A binder for this CarboxypepD_reg-like domain-containing protein from Chryseobacterium had to meet a surface of strands and loops on which lysines, asparagines and threonines lie among nonpolar side chains. Covering such a surface strips water from polar groups, a cost that has to be repaid through new hydrogen bonds, ion pairs or close packing.

The target sequence was: MKLYFLNATFIFFLISCVATPDYYEGYIFTKEKKPLPNIKVCEINKNNCTITDNKGFFKMKKTKSSINDLAISYKNKPLDTIKTVWSNHGERISYSFVEGKKDTIFIDL

The starting binder, a nanobody, was: QVQLVETGGGLVQPGGSLKLSCAASGSDFRSYIMGWYRQAPGKQRELVATMSNDGNIYSEDSVKGRFTISRDNAKNTVYLQMNSLKPEDTAVYYCNAEGPYPGGPDYWGQGTQVTVSS

Predicted complex (target, then binder):
Amino acid sequence: MKLYFLNATFIFFLISCVATPDYYEGYIFTKEKKPLPNIKVCEINKNNCTITDNKGFFKMKKTKSSINDLAISYKNKPLDTIKTVWSNHGERISYSFVEGKKDTIFIDL
Amino acid sequence: QVQLVETGGGLVQPGGSLKLSCAASGSDFRSYIMGWYRQAPGKQRELVATMSNDGNIYSEDSVKGRFTISRDNAKNTVYLQMNSLKPEDTAVYYCNAEGPYPGGPDYWGQGTQVTVSS
């Protein structure tokens, strides 16, 4: 009676087609939960930067080829680095601060 | 290197409007974070608004809702639309360009005078 197994296998074939992230996004706040506006956010090792708006929100197209960590600064003073790729034993298992995540970093000023 | 030239300043009555322009010259204007600053007589220069190369905007609370920063990549130009002008907006307005990497260089224009008076 292999017909039932074949049918179950094809039903399980509903693969979610997850597109590679196209942009970074997220929020930058103080540890006191106040938004940090006008924070410079740069893709590490790329000429690609944006700023946070009045709500501490940023959105920035990523450079093709890879997902990179993000350096944050204010008036050329470095503040922190946002880690965007999380791996387990050298394998990528999740992303942060990419499209659809709406993550928040809290920094200590 | 980036060169910045501001135009569009002048004398205007309270409640009036002006549009400032900042023509940038250089090979990579699109990659720069652009800003408008102002300095009133006897005061320190203050930030008015900034815009990233991909269109993210910050505006100071004192001008939010009245001033709008924008850019035209085809003309290599950044604008400040100023509406509902008040005497307190009287200042020299400067264009600023910040390089697209951490610690990147700042470039400044020469400034354009805006005077709001009856």

All structures and binding outcomes here were computed, and none was measured in an experiment. Residues are numbered sequentially along each chain, not by an antibody scheme. Each variant was made from, and compared with, the best design up to that point, called the parent. Replacements were always in the binder.

The first variant had lysine in place of Ser52 in CDR2 and alanine in place of Pro102 in CDR3. The serine had hydrogen-bonded to and rested against target Thr50, and the proline had lain on target Cys42. Predicted binding was far weaker. The complex could not be modelled reliably, so neither replacement could be singled out, although a long, charged lysine may not fit where serine did.

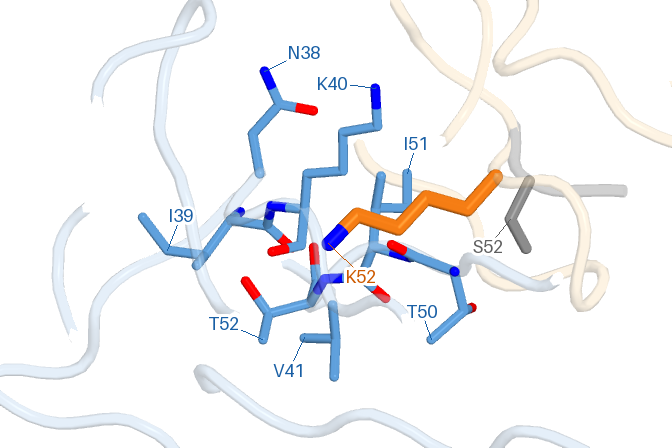
Lysine in place of Ser52, overlaid on the parent's pose near target Lys40, Thr50 and Ile51, with the old side chain gray, the new one orange and target residues blue. Dashes in these pictures mark polar contacts in a single prediction; the description keeps to bonds found in a majority of the models.

Next came leucine in place of Ile57 in CDR2 and phenylalanine in place of Pro100 in CDR3. The isoleucine had only grazed the target, while the proline had leaned on target Asn47 and shared a backbone hydrogen bond with target Asn48. This variant came out far behind in the prediction. Leucine stayed peripheral, and phenylalanine kept the Asn47 contact but lost the backbone bond. Target Lys40 also lost its packing with binder Glu98 and its bond to the backbone of binder Tyr101, suggesting that CDR3 had shifted.

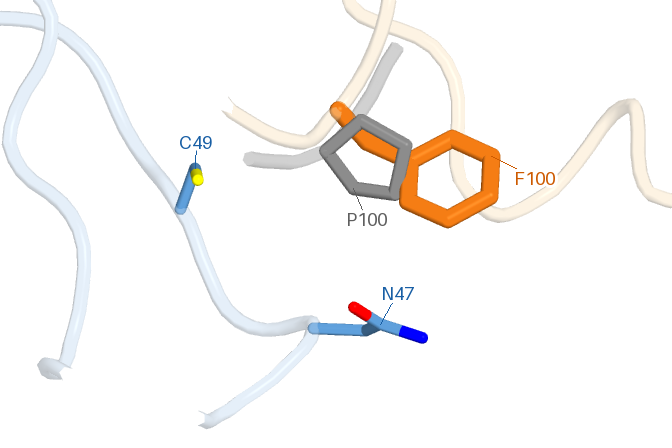
Phenylalanine in place of Pro100, beside target Asn47 and Cys49.

Tyrosine in place of Gly104 added a ring at a CDR3 position that had only brushed target Lys40 and Asn76. The predicted effect was negative. The ring made almost no contact, and binder residues 100 to 102 lost their backbone bonds to target Asn48 and Lys40 and their contact with target Cys42. Glycine may have permitted a loop shape that tyrosine could not adopt.

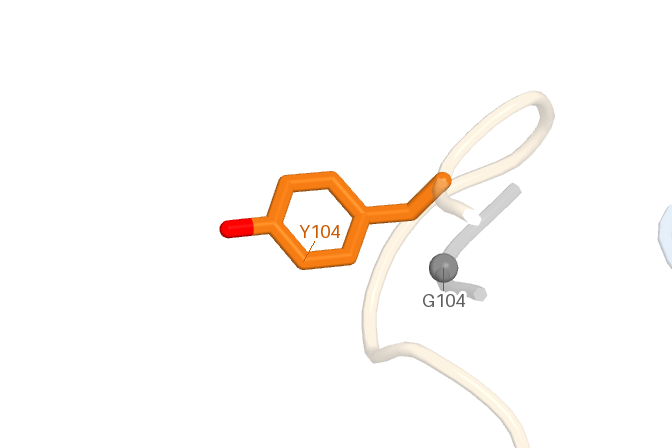
Tyrosine in place of Gly104, with no target residue near enough to be drawn.

Asparagine in place of Asp54, a CDR2 residue hydrogen-bonded to target Thr50, was paired with tryptophan in place of Pro102, the neighbor of target Cys42. The pair was predicted to bind worse. Asparagine kept the hydrogen bond, while tryptophan left Cys42 for target Ser73 and Pro78. Either the lost charge or the exchange of a compact, rigid ring for a bulky one could have been responsible.

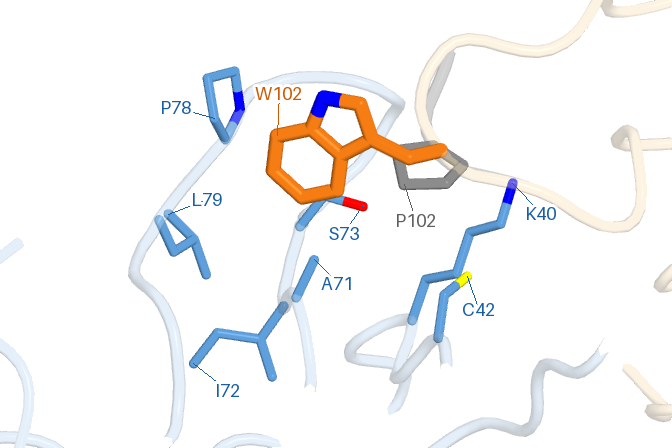
Tryptophan in place of Pro102, among target Cys42, Ala71, Ser73 and Pro78.

Another variant carried phenylalanine in place of Asn53 in CDR2 and glutamine in place of Gly103 in CDR3. The asparagine had just reached target Cys49, and the glycine had skimmed target Lys40 and Asn76. Predicted binding was about the same, and the parent was kept. Neither new side chain found a lasting partner. Binder Ile33 gained packing with target Thr50, and binder Tyr101 with target Ala71 and Ser73, perhaps offsetting the loss of Pro100's contacts and of Tyr101's backbone bond.

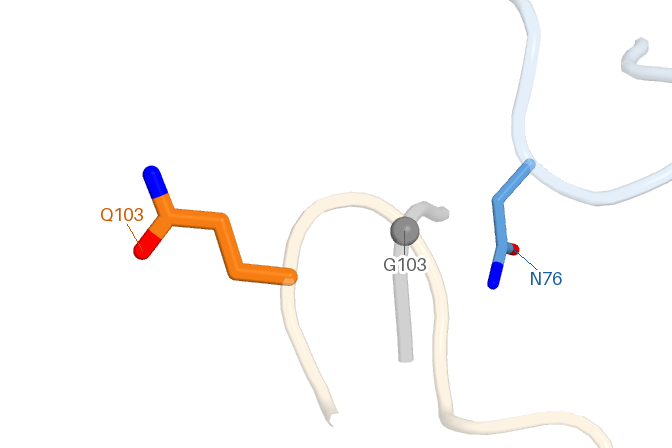
Glutamine in place of Gly103, near target Asn76.

Threonine in place of Asp54 then changed that hydrogen-bond partner of target Thr50 on its own. The variant was expected to be a weaker binder. Threonine made only glancing contact with target Thr50 and Lys59, and binder Asn56 lost its bond to target Thr50 as well. The branched, neutral side chain probably unsettled this polar network, and a new backbone bond from binder Gly104 to target Asn76 did not make up for it.

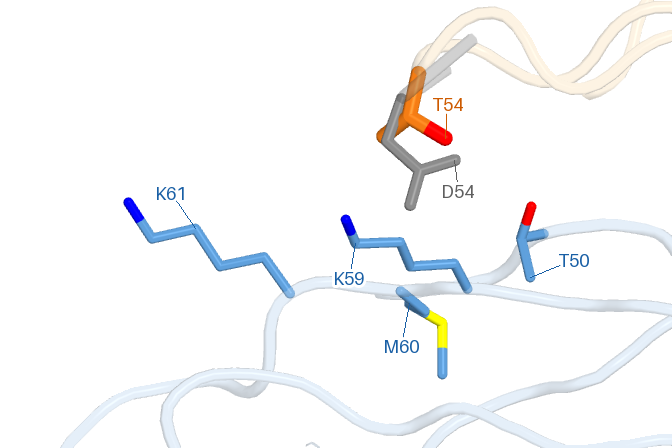
Threonine in place of Asp54, with target Thr50, Lys59, Met60 and Lys61.

Tryptophan in place of Tyr58 enlarged a CDR2 ring that had lain across target Pro37, Asn38 and Asn54. The predicted effect was strongly negative. No dependable binding pose emerged, so it is only an inference that the indole was too large for this spot.

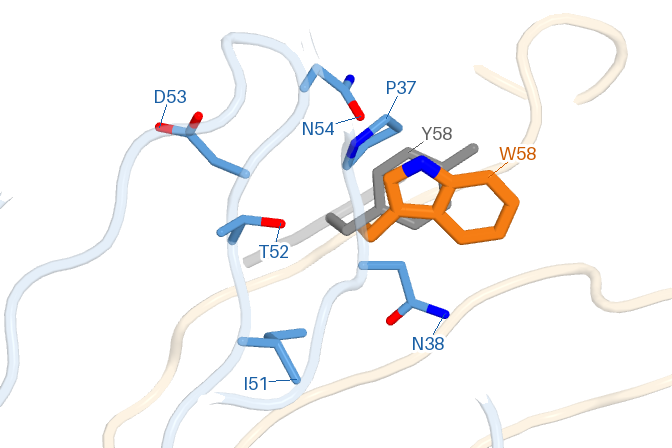
Tryptophan in place of Tyr58, with target Pro37, Asn38 and Asn54.

In CDR3, tyrosine in place of Glu98 exchanged a side chain that had run alongside target Lys40 and formed a salt bridge with it. The variant was predicted to bind far worse. Tyrosine lay against target Lys40 and Asn76 and hydrogen-bonded to the target backbone at Lys75 and Asn76, but the salt bridge was gone, as was the bond from binder Pro100 to target Asn48. Added neutral contacts apparently could not substitute for a countercharge to the lysine.

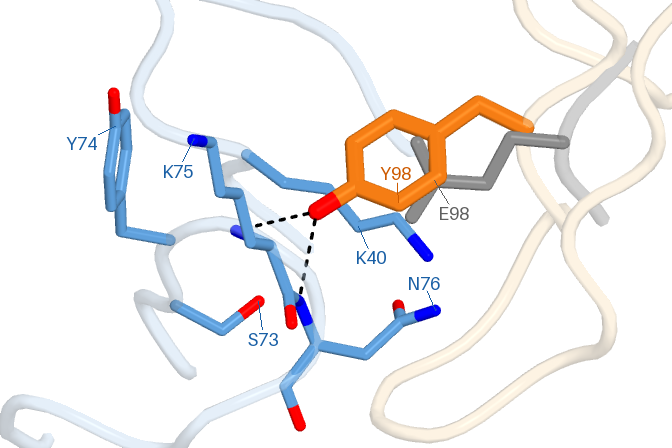
Tyrosine in place of Glu98, beside target Lys40, Lys75 and Asn76.

Asparagine in place of Ser59 altered a CDR2 residue whose backbone hydrogen-bonded to target Asn54. The predicted effect was neutral, and the serine was retained. The same bond formed with asparagine, presumably because a main-chain contact depends little on the side chain.

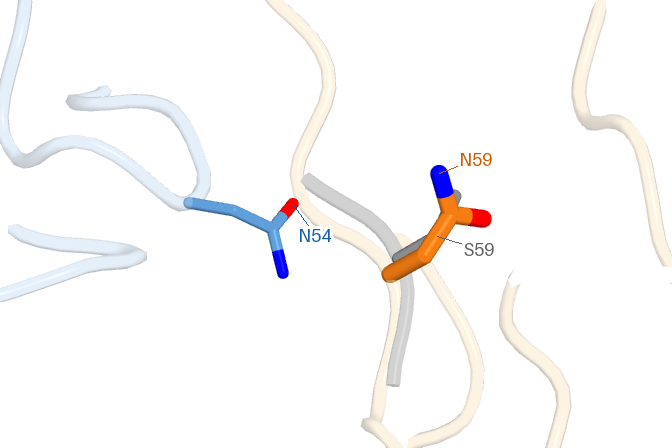
Asparagine in place of Ser59, next to target Asn54.

Aspartate in place of Glu98 shortened the salt-bridge partner of target Lys40 by a methylene group. This variant came out ahead in the prediction and became the parent. Aspartate kept the salt bridge and the packing and added a hydrogen bond to target Asn76, while binder Pro102 gained contact with target Ala71. In this version of CDR3, the shorter acid seemed able to serve both the lysine and the asparagine.

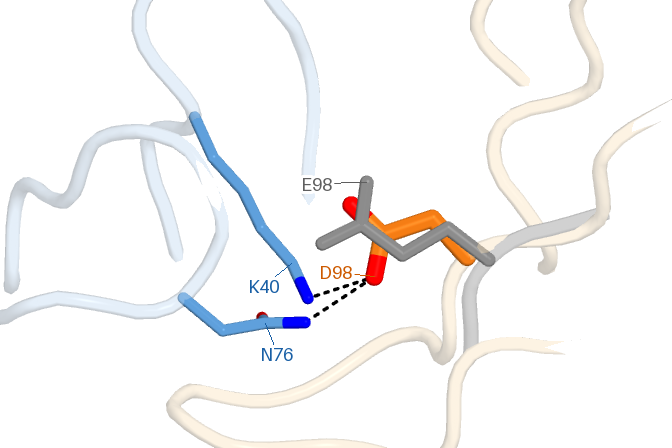
Aspartate in place of Glu98, with target Lys40 and Asn76.

Proline in place of the binder's Thr50 was combined with asparagine in place of Tyr58, both in CDR2. The threonine had hydrogen-bonded to target Asn38, and the tyrosine had covered that residue along with target Pro37 and Asn54. Predicted binding was much weaker. The binder could not be placed with confidence. Proline lacks the hydroxyl and can distort a strand, and asparagine lacks the ring's broad face, so either may have done the damage.

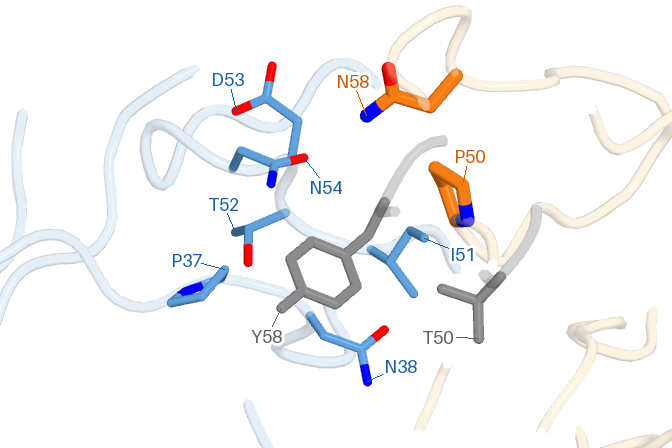
Proline in place of binder Thr50 and asparagine in place of Tyr58, overlaid on the parent's pose near target Pro37, Asn38 and Asn54.

CDR3 then received phenylalanine in place of Tyr101 and valine in place of Gly103. The tyrosine had bonded through its backbone to target Lys40, and the glycine had scarcely met target Asn76. The predicted effect was positive, and both replacements passed into the parent. Phenylalanine kept the backbone bond and settled against target Asn47, and valine rested on target Asn76. Binder Pro102 gained a backbone bond to target Ser73, while Pro100 lost its bond to target Asn48. The extra packing likely helped, though the credit could not be divided.

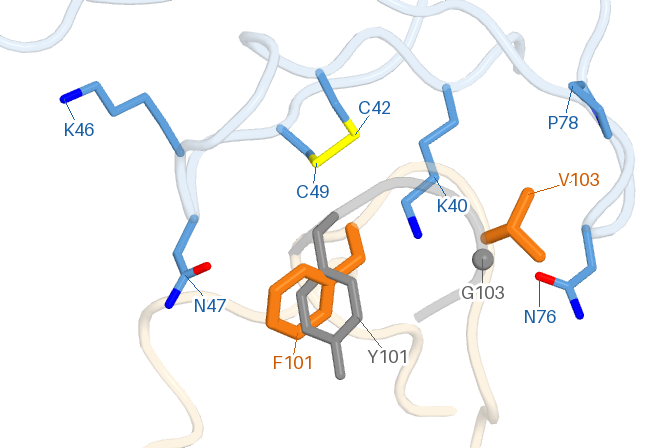
Phenylalanine in place of Tyr101 and valine in place of Gly103, with target Lys40, Asn47 and Asn76.

Arginine in place of Tyr58 put a flexible cation where the ring had met target Pro37, Asn38 and Asn54. This was expected to be a far weaker binder. Arginine hydrogen-bonded to both asparagines but lost the packing. Binder Thr50 also lost its bond to target Asn38, and binder Ser52 and Asn56 theirs to target Thr50. Together with the other replacements here, this suggested that a ring of tyrosine's size holds CDR2 in position.

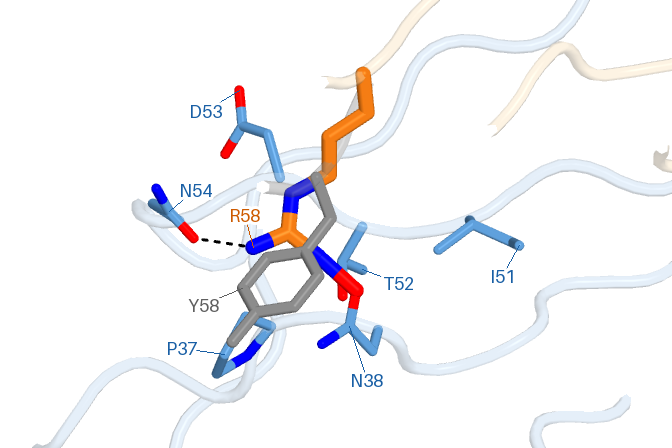
Arginine in place of Tyr58, near target Pro37, Asn38 and Asn54.

Leucine in place of Phe101 came with proline in place of Val103. The phenylalanine had engaged target Asn47 and, through its backbone, Lys40, and the valine had covered target Asn76. The variant fell far behind in the prediction. Both new residues made only faint contact. Binder Pro102 traded its Ala71 contact and Ser73 bond for simple packing against target Ser73, and binder Gly104 lost a backbone bond to target Asn76. Removing the ring, constraining the backbone or both probably reshaped the loop.

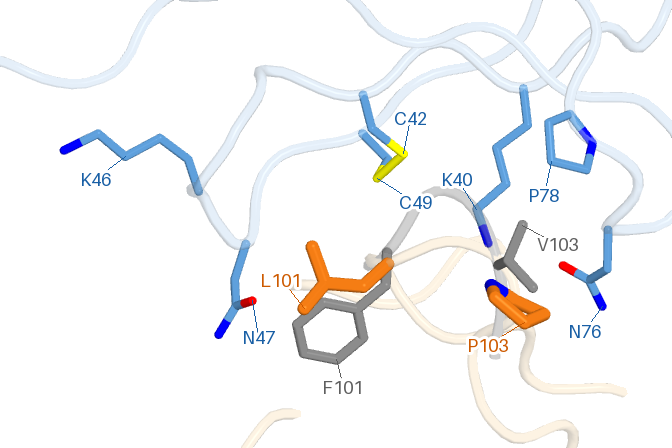
Leucine in place of Phe101 and proline in place of Val103, with target Lys40, Lys46, Asn47 and Asn76.

Isoleucine in place of Asn56 removed a CDR2 amide that had hydrogen-bonded to target Thr50 and to the target backbone at Ile51 and Lys59. Predicted binding was stronger, and this variant became the parent. Isoleucine nestled among target Ile51, Asp53, Phe57 and Lys59, and binder Asp54 gained packing with target Lys59 and Met60. Burying the nonpolar parts of this patch was probably worth more than hydrogen bonds that water could also supply.

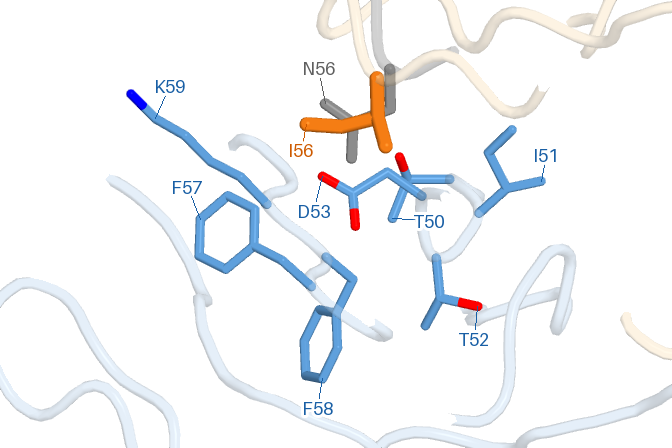
Isoleucine in place of Asn56, among target Ile51, Asp53, Phe57 and Lys59.

Glycine in place of Ser52 deleted the small side chain that touched and hydrogen-bonded to target Thr50. The variant was predicted to bind worse. Glycine hardly reached target Thr50 and Ile51, and other contacts were unchanged, so the serine's own bond and packing seemed to account for the difference.

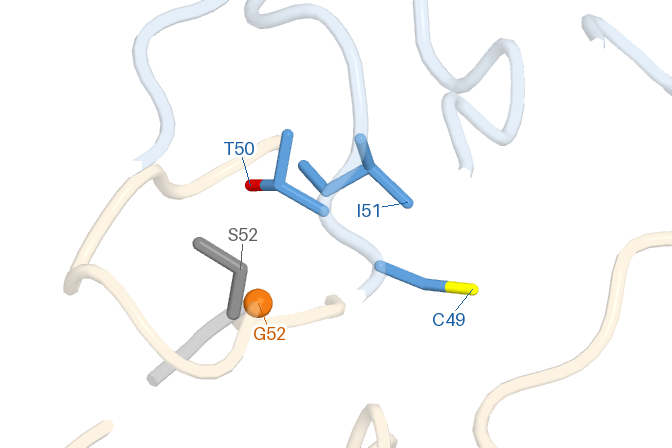
Glycine in place of Ser52, near target Cys49, Thr50 and Ile51.

Asparagine in place of Ile56 was joined by leucine in place of Pro100. The isoleucine had occupied the patch around target Ile51 and Phe57, and the proline had sat against target Asn47. The predicted effect was large and negative. Asparagine recovered its earlier hydrogen bonds, and leucine touched target Asn47 and Cys49, but binder Asp54 lost its contacts with target Lys59, Met60 and Lys61. Undoing the isoleucine likely explained part of the drop, and losing proline's rigidity may have added to it.

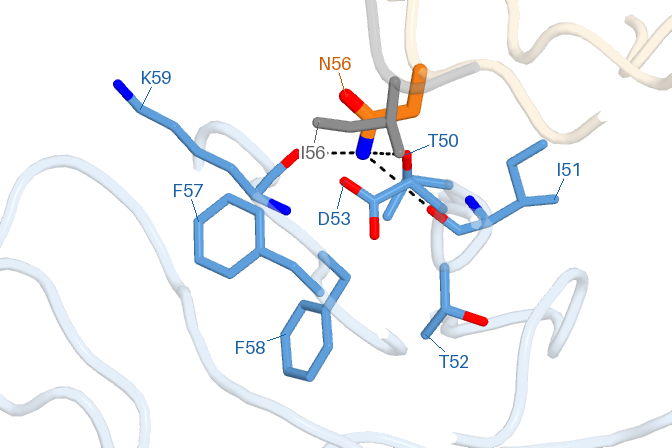
Asparagine in place of Ile56, with target Thr50, Ile51, Phe57 and Lys59.

Glutamate in place of Asp98 lengthened the acid paired with target Lys40. The variant came out about level in the prediction, and the parent kept aspartate. The salt bridge persisted. Aspartate no longer bonded to target Asn76 in this parent, which may be why its earlier advantage had faded.

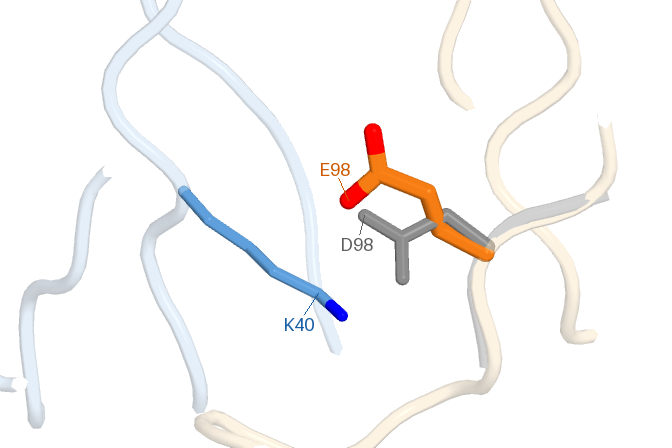
Glutamate in place of Asp98, beside target Lys40.

The best design overall carried isoleucine in place of Asn56, aspartate in place of Glu98, phenylalanine in place of Tyr101 and valine in place of Gly103. It was predicted to bind far better than the starting nanobody, and its interface was modelled with confidence.

Its sequence was: QVQLVETGGGLVQPGGSLKLSCAASGSDFRSYIMGWYRQAPGKQRELVATMSNDGIIYSEDSVKGRFTISRDNAKNTVYLQMNSLKPEDTAVYYCNADGPFPVGPDYWGQGTQVTVSS

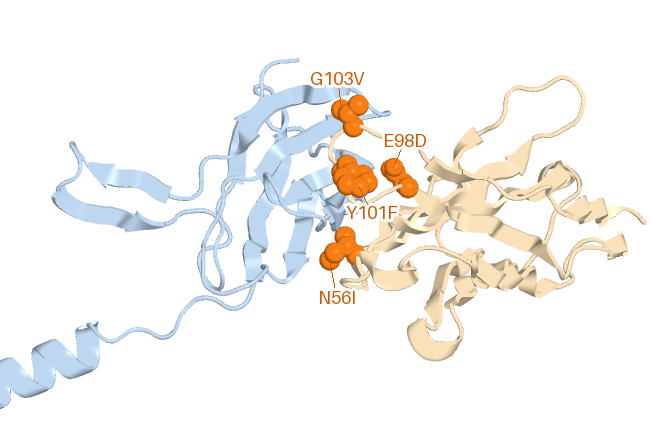
The whole final complex, with the target pale blue, the binder pale orange and the side chains that differ from the start as orange spheres.

In CDR2, the predictions favored a branched nonpolar side chain at position 56, against target Ile51 and Phe57, and tyrosine at 58, over target Pro37 and Asn38. Around these they preferred serine at 52, bonded to target Thr50, and aspartate at 54, beside target residues Lys59 to Lys61. Binder Thr50 and CDR1 Ile33 also lay in the interface but were never varied alone.

In CDR3, the predictions favored an acid at 98 to pair with target Lys40, with charge mattering more than length. They also favored phenylalanine at 101 together with valine at 103, packed against target Asn47 and Asn76. They argued against tryptophan or arginine at 58, removing the side chain at 52, threonine at 54, trading the acid at 98 for a neutral ring, and bulk at Gly104. Variants lacking Pro100 or Pro102 also fell behind in the prediction, though always with a second replacement present, so keeping those prolines was the cautious choice.